The starting design is an 84-residue minibinder aimed at a DUF167 domain-containing protein from Candidatus Aenigmatarchaeota archaeon. It lays its second helix and nearby loops against the target's strands and the loops between them. All structures and outcomes here are computed, and none has been tested by experiment.

Target, possibly a single domain of the protein: MKVYFMFKPCKTDAAFEIVPQGKLDRKKLIKIILDEFGGKILTDADFLTLIDIGQAKISVSKNNKIMIRGIKEEEKAREVANRIMKHFLH

Starting design: GEEEEEKPLEEALKKFGKKIASKGMSPEEAVKKMAARFRVLILAGYLPSFKEVRNVLLESKSFEDFKNKLIEKNPDLRDVGFNQ

Structure prediction before any mutation:
Amino acid sequence: MKVYFMFKPCKTDAAFEIVPQGKLDRKKLIKIILDEFGGKILTDADFLTLIDIGQAKISVSKNNKIMIRGIKEEEKAREVANRIMKHFLH
Amino acid sequence: GEEEEEKPLEEALKKFGKKIASKGMSPEEAVKKMAARFRVLILAGYLPSFKEVRNVLLESKSFEDFKNKLIEKNPDLRDVGFNQ
């Protein structure tokens, strides 16, 4: 599965979206984020899981929308996304 | 803090309680569930703050208008089940 990044600039907020080509297993995705970064779950609602990885917060929706917030530099946000998505084979 | 600002939003949501209530749900339960959804969305960064969301709500002509205004501010809300 290929991974694409979308930069979502807003004037007051730095956010990046991971847009996978297919549907990811949400439970596997959350486990990978926790294992990779040593983060912790801040909120685990039915529609959205929010994970604090220290340098950023990552949200995973039930619709597989993945957002990285708190990193201003696109290259650093891509590095975070790459570390997550490398666990999903083509 | 944020908890103090959540209650004014919950109170303002009451005018739409019947509109947002699903079959078999009281308007009060619907308002509490909606406020809890906004708490999660604000913590996750999809919405800016309880105060700002409340200001949009108070300026809105209907609950549908309110939802549309929030989506205009952040289209990502469509993808997280906000419009349910």

From helix 2, the binder's Arg37, Val40 and Leu41 gather around target Phe47, while its Ala44 rests on target Leu50. Just beyond the helix, binder Tyr46 lies over target Leu48 and Met67 and hydrogen-bonds to target Ser59. In the binder's tail, Asp76 and Asp79 form salt bridges with target Lys65 but also sit near the like-charged target Glu17.

Each design below makes swaps in the best binder so far, called the reference, and is compared with it.

Suppose someone swapped in Val40→Ile/Val80→Ile. Would that be an upgrade for binding?

Prediction: Yes, an upgrade. Position 40, in helix 2, stays against target Thr43 and Phe47 but lets go of Ala45 and Leu48. Position 80, in the tail, moves from target Leu48 and Ser61 to Phe47. The slightly larger hydrophobic side chains may cover that aromatic ring better, though neither swap can be credited alone. This design becomes the reference.

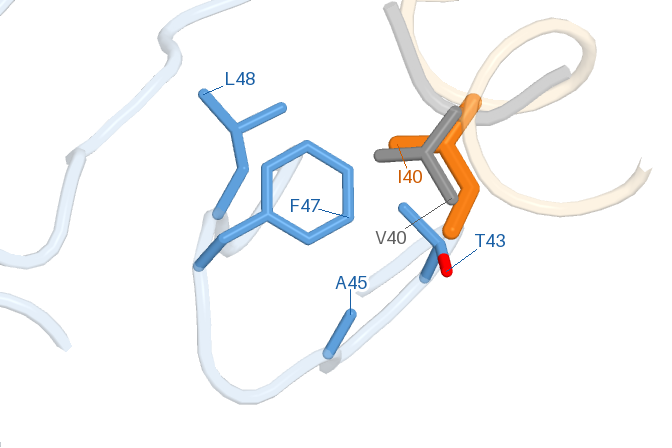
Val40→Ile near target Thr43, Ala45, Phe47 and Leu48, with the old side chain in gray, the new one in orange and the target's residues in blue. In every panel, a dashed line is a polar contact in that particular model; some don't hold up in repeat predictions, and the text doesn't count them.

Does Gly45→Gln/Asp79→Asn weaken the interaction between the binder and the target?

Prediction: Yes, severely. In the reference, Gly45 grazes target Arg69 from the loop after helix 2, and Asp79 has a backbone hydrogen bond to target Asn63 and a salt bridge with target Lys65. The variant cannot be placed reliably. Glutamine may crowd a turn suited to glycine, and asparagine lacks the charge for the bridge, but the two effects cannot be separated.

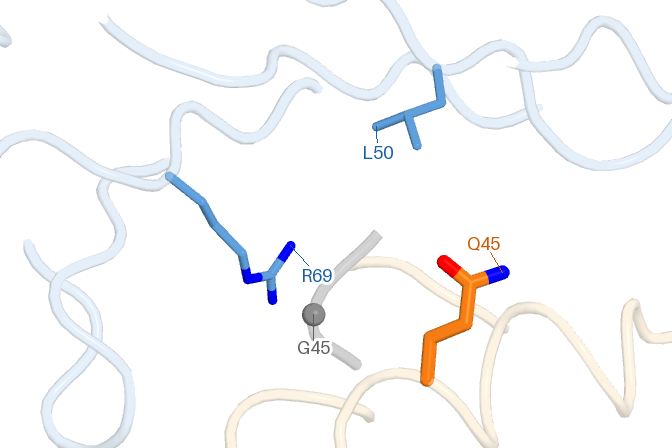
Gly45→Gln near target Leu50 and Arg69, with the variant laid onto the earlier pose.

Would Gly1→Ser be a gain or a loss for binding to the target?

Prediction: Neither one. The binder's first residue makes no lasting contact with the target in either form, so the added hydroxyl has no partner there. The reference stays.

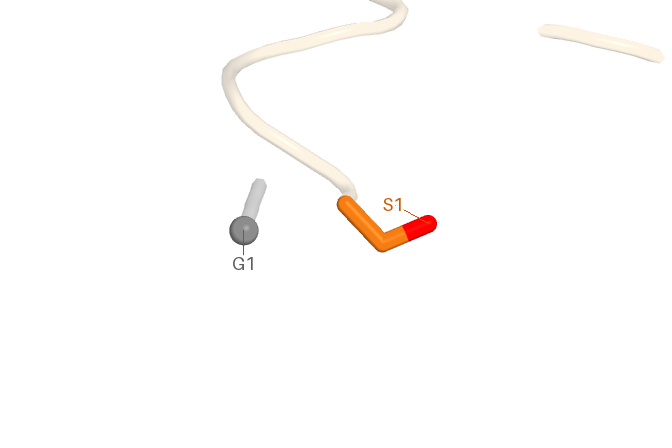
Gly1→Ser, with no target residue close enough to draw.

Suppose the swaps were Gly45→Met/Tyr46→Phe/Asp76→Asn/Asp79→Pro. Would that be an upgrade?

Prediction: No, a large downgrade. The binding pose becomes uncertain. These loop swaps add bulk beside target Arg69, remove the hydroxyl that bonds to target Ser59, and take away both acids paired with target Lys65. Proline also restricts the backbone where it meets target Asn63. Any of these could contribute, although this failure and the earlier one both alter positions 45 and 79.

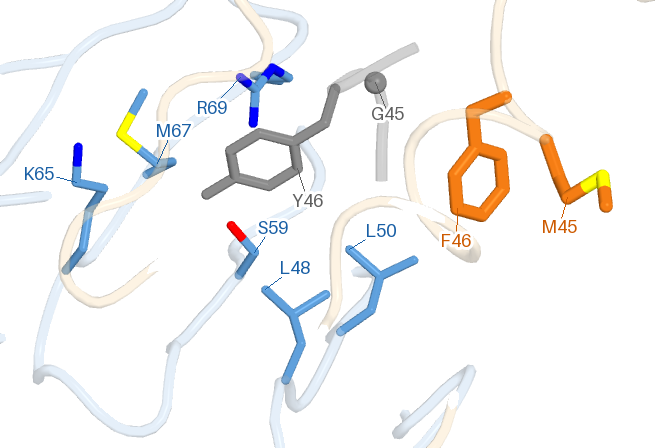
Tyr46→Phe/Gly45→Met laid onto the earlier pose, near target Leu48, Leu50, Ser59, Lys65, Met67 and Arg69.

Does Gly1→Ser/Gly81→Pro weaken the interaction?

Prediction: No, it is essentially unaffected. Position 1 remains off the interface. In the tail, Pro81 reaches target Lys62 where glycine had no stable partner, and binder Ile40 regains target Leu48. These additions bring no clear benefit, so the swaps are dropped.

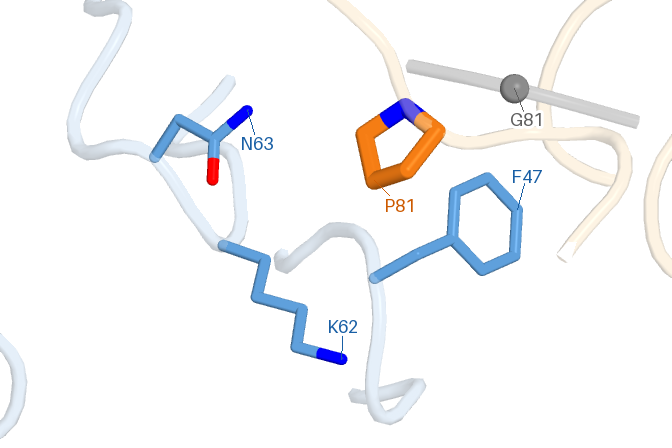
Gly81→Pro near target Phe47, Lys62 and Asn63.

Would Tyr46→Phe on its own be a gain or a loss for binding?

Prediction: Neither one. The ring stays on target Leu48, trades target Arg69 for Met67 and loses the hydrogen bond to target Ser59, while binder Ile40 picks up target Leu48. The ring therefore seems to matter more than the hydroxyl, and this swap alone does not account for the earlier collapse. Tyrosine is retained.

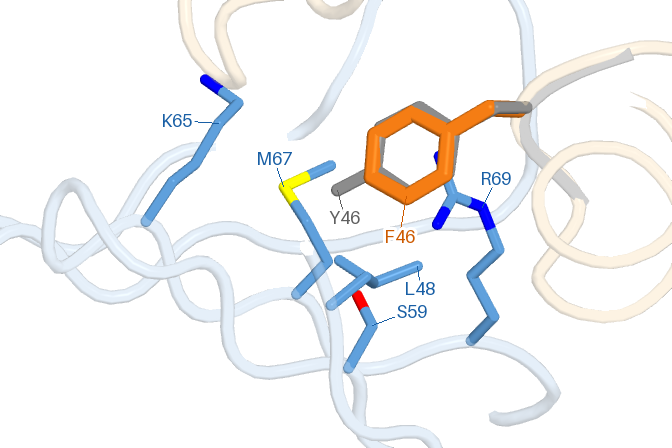
Tyr46→Phe among target Leu48, Ser59, Lys65, Met67 and Arg69.

Suppose someone swapped in Leu43→Glu. Would binding be upgraded?

Prediction: No, more of a wash. This helix 2 position leans on target Leu50 as either leucine or glutamate. The carbon stem of a long charged side chain can apparently supply enough nonpolar contact here. The reference is unchanged.

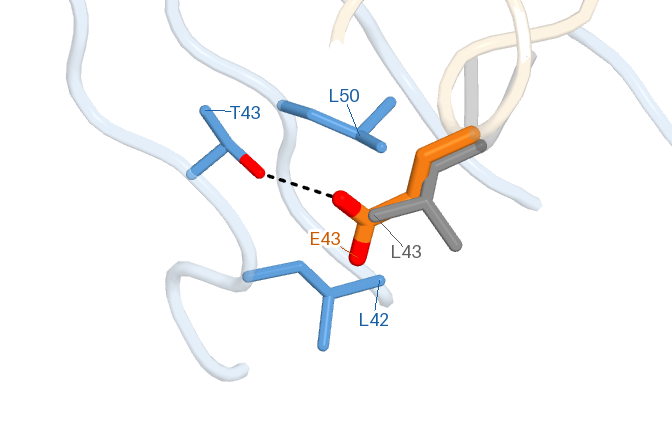
Leu43→Glu beside target Leu42, Thr43 and Leu50.

Does Leu43→Lys/Asn74→Ser/Asp76→Ser/Asp79→Gly weaken the interaction?

Prediction: No, the interaction tightens. Lys43 keeps the contact with target Leu50, while position 74 loses a faint touch on target Arg69. Ser76 exchanges the salt bridge with target Lys65 for a backbone hydrogen bond to it, and settles against target Met67. Gly79 also gives up its bridge but keeps the backbone bond to target Asn63.

Those salt bridges are evidently dispensable in this combination. Smaller, neutral residues may let the tail lie closer while easing repulsion from target Glu17, though no single swap is isolated. All four enter the new reference.

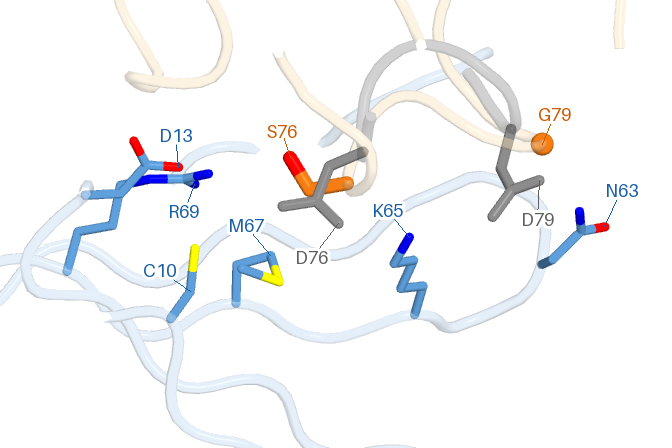
Asp76→Ser/Asp79→Gly near target Cys10, Asp13, Asn63, Lys65, Met67 and Arg69.

Would Ile40→Leu/Tyr46→Gln be a gain or a loss for binding?

Prediction: A heavy loss. In the reference, Ile40 meets target Thr43 and Phe47, and Tyr46 spreads across target Leu48, Ser59, Met67 and Arg69. With the swaps, no dependable binding arrangement emerges. Losing the ring is a plausible cause, since phenylalanine is tolerated at 46, but leucine's different branching at 40 may also hurt.

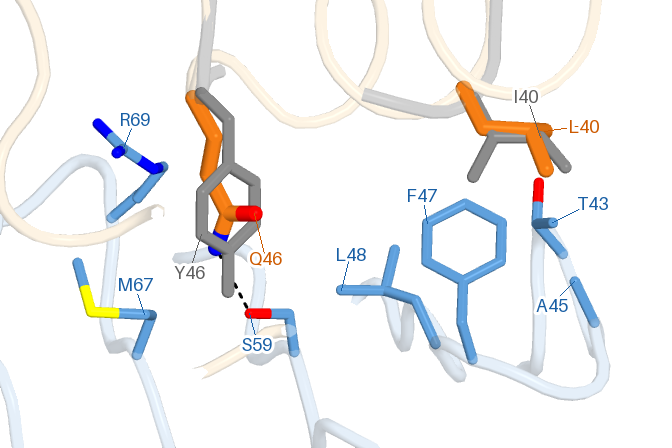
Tyr46→Gln/Ile40→Leu laid onto the earlier pose, near target Thr43, Ala45, Phe47, Leu48, Ser59, Met67 and Arg69.

Suppose the swap were Lys19→Glu. Would that be an upgrade?

Prediction: No, it makes little difference. Position 19 belongs to helix 1 and does not engage the target with either charge. Lysine stays.

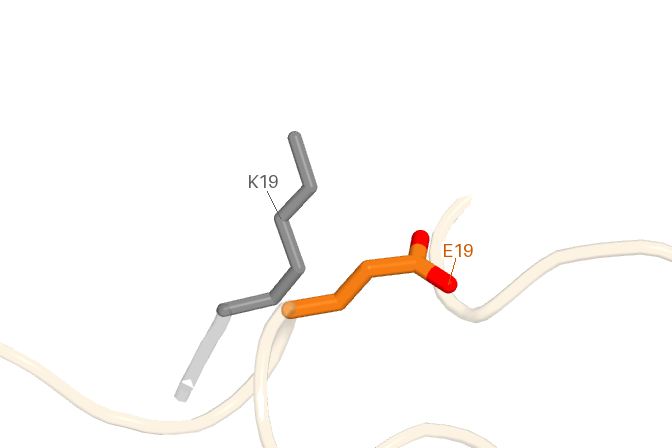
Lys19→Glu, with no target residue near enough to show.

Does Gly79→Ala weaken the interaction between the binder and the target?

Prediction: Yes, it weakens it. The backbone hydrogen bond to target Asn63 disappears, and alanine only brushes target Glu17, Asn63 and Lys65. Binder Tyr46 also loses touch with target Arg69. The remodelled tail may need glycine's flexibility or small size, although aspartate could make the same bond in the original tail. Glycine is kept.

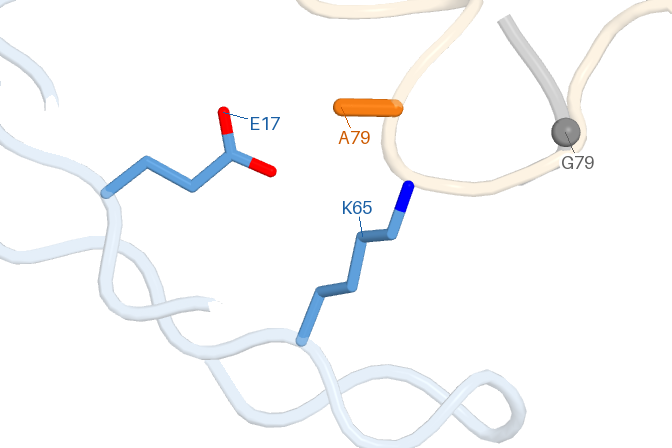
Gly79→Ala near target Glu17 and Lys65, with the old binder laid onto the new pose.

Would Ile40→Glu/Ile80→Leu be a gain or a loss for binding?

Prediction: A large loss. Ile40 sits against target Thr43 and Phe47, and Ile80 now rests on target Ser61, but the variant's position is too uncertain to read contacts from. Putting a charge against a hydrophobic patch is likely to be costly. The change of shape at 80 could share the blame.

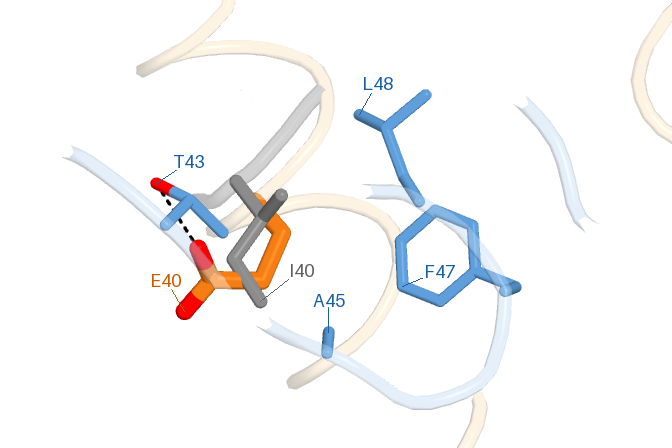
Ile40→Glu near target Thr43, Ala45, Phe47 and Leu48.

Suppose someone swapped in Leu41→Phe/Gly79→Arg. Would that be an upgrade?

Prediction: No, a downgrade. In helix 2, Phe41 contacts target Phe47 just as leucine does. Arg79 gains a salt bridge with target Glu17 but forfeits the backbone bond to target Asn63. The parallel with alanine suggests that this bond is worth more than the new charge pair, though Phe41 is not tested separately.

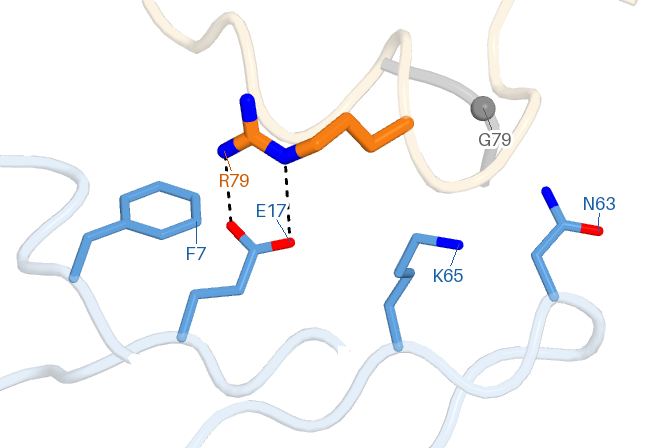
Gly79→Arg near target Phe7, Glu17, Asn63 and Lys65.

Does Asn83→Asp weaken the interaction?

Prediction: No, it strengthens it. Neither side chain at this tail position holds a contact with the target, so local contacts do not explain the result. Elsewhere, binder Arg37 gains a salt bridge with target Asp46, binder Ser74 hydrogen-bonds to target Asp13, and binder Phe82 meets target Phe47. The new charge may shift how the tail settles. This design takes over as the reference.

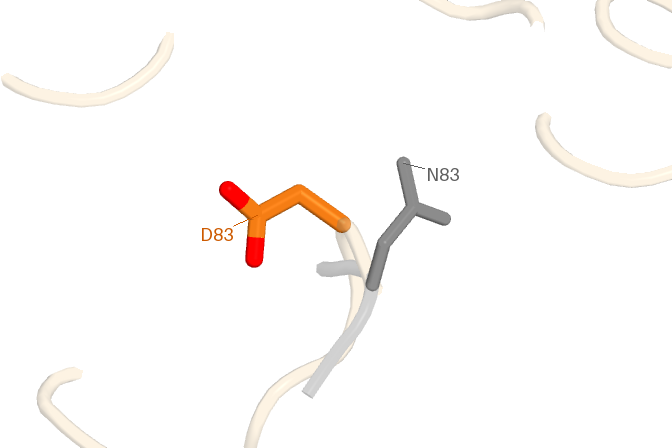
Asn83→Asp, with no target residue close enough to draw.

Would Ser74→Thr be a gain or a loss for binding?

Prediction: Neither one. This loop position's hydrogen bond to target Asp13 fades to a glancing contact, while binder Lys33 gains a salt bridge with target Asp46. The changes may offset each other, or both may be minor. Serine stays.

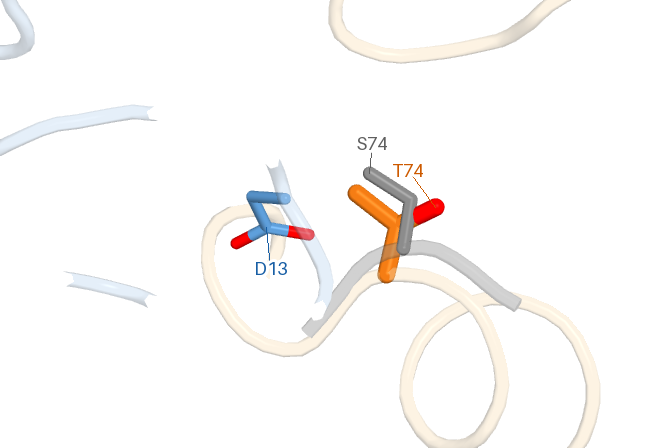
Ser74→Thr beside target Asp13.

Suppose the swaps were Ile80→Val/Gly81→Pro. Would binding be upgraded?

Prediction: Yes, an upgrade. Position 80 moves from target Ser61 to Phe47 while staying against target Lys65. Position 81 gives up a light touch on target Phe47 and nestles against target Asn63. Binder Lys33 bridges to target Asp46, and binder Ser74 loses its bond to target Asp13.

Proline may steady the tail in a shape that suits valine. It brought no gain in an earlier reference, so any benefit probably depends on its surroundings. Both swaps are carried forward, returning position 80 to its starting residue.

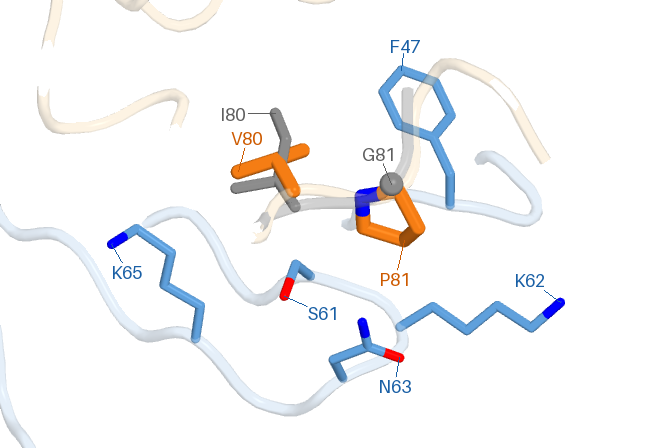
Ile80→Val/Gly81→Pro near target Phe47, Ser61, Lys62, Asn63 and Lys65.

Does Glu59→Ala/Arg78→Glu weaken the interaction?

Prediction: No, it is much the same. Position 59, in helix 3, lies outside the interface. Position 78, in the tail, hydrogen-bonds to target Lys65 through its backbone, which likely explains why reversing its charge matters so little. Neither swap is kept.

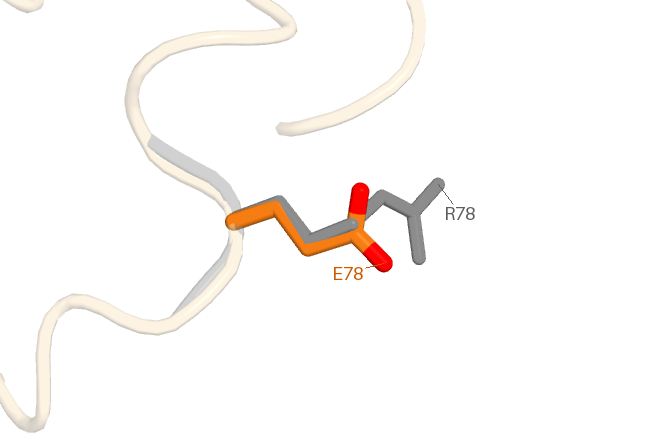
Arg78→Glu, with no target residue near enough to show.

Would Glu59→Ala alone be a gain or a loss for binding?

Prediction: Neither one. Glutamate and alanine both stay clear of the target. The result also suggests that the preceding pair was not hiding a gain cancelled by a loss. The reference stands.

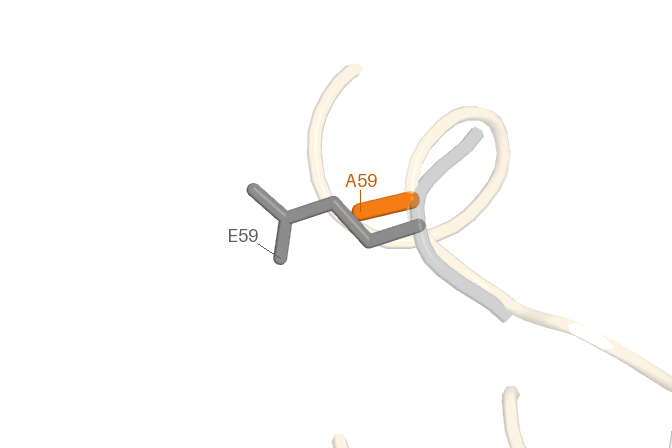
Glu59→Ala, with no target residue close enough to draw.

Suppose someone swapped in Gly45→Asn/Tyr46→Asn/Ser74→Pro/Pro81→Ala. Would that be an upgrade?

Prediction: No, a steep downgrade. In the reference, Gly45 makes a backbone hydrogen bond to target Arg69, Tyr46 covers the neighboring strands, Ser74 skims target Asp13 and Pro81 rests on target Asn63. The variant finds no trustworthy pose. Blame cannot be assigned, but every design that replaces Gly45 or removes the ring at 46 fares this badly.

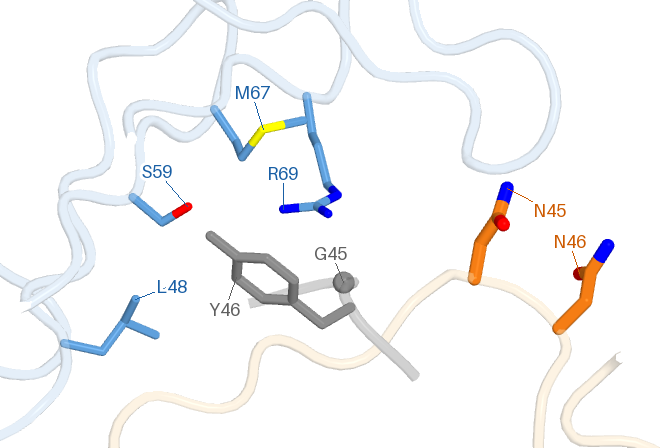
Tyr46→Asn/Gly45→Asn laid onto the earlier pose, near target Leu48, Ser59, Met67 and Arg69.

The best design overall is the one produced by Ile80→Val/Gly81→Pro. Relative to the start, it carries Val40→Ile/Leu43→Lys/Asn74→Ser/Asp76→Ser/Asp79→Gly/Gly81→Pro/Asn83→Asp. It is predicted to bind far better, and its interface is modelled with confidence.

Final design: GEEEEEKPLEEALKKFGKKIASKGMSPEEAVKKMAARFRILIKAGYLPSFKEVRNVLLESKSFEDFKNKLIEKSPSLRGVPFDQ

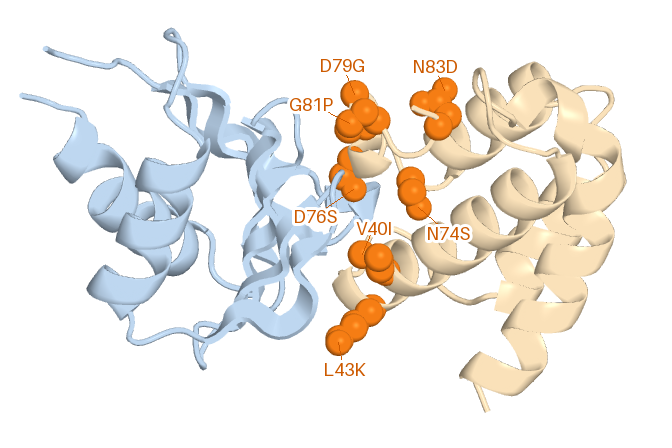
The whole final complex, with the target in pale blue, the binder in pale orange and the side chains that differ from the start as orange spheres.

The predictions favor hydrophobic cover for target Phe47, supplied by binder Ile40, Leu41, Val80 and Phe82, with binder Lys33 and Arg37 pairing with the adjacent target Asp46. Over target Leu48 and Met67, they favor an aromatic ring at binder position 46, either tyrosine or phenylalanine, preceded by a glycine whose backbone reaches target Arg69. Binder position 43 is more forgiving: leucine, glutamate and lysine all contact target Leu50, and in the final design lysine also hydrogen-bonds to target Thr43 and the backbone of target Leu42.

In the binder's tail, the predictions favor small residues and backbone hydrogen bonds. Ser76 bonds to target Asp13 and Arg69, position 78 offers its backbone to target Lys65, and Gly79 does the same for target Asn63. Pro81 rests against that asparagine, and Asp83 appears to help indirectly.

The clearest thing to avoid is replacing Gly79 in this tail, where even alanine is predicted to weaken binding. A side chain at binder position 45, a polar replacement for the ring at 46, and leucine or glutamate at 40 also look risky, though each appears only alongside other swaps.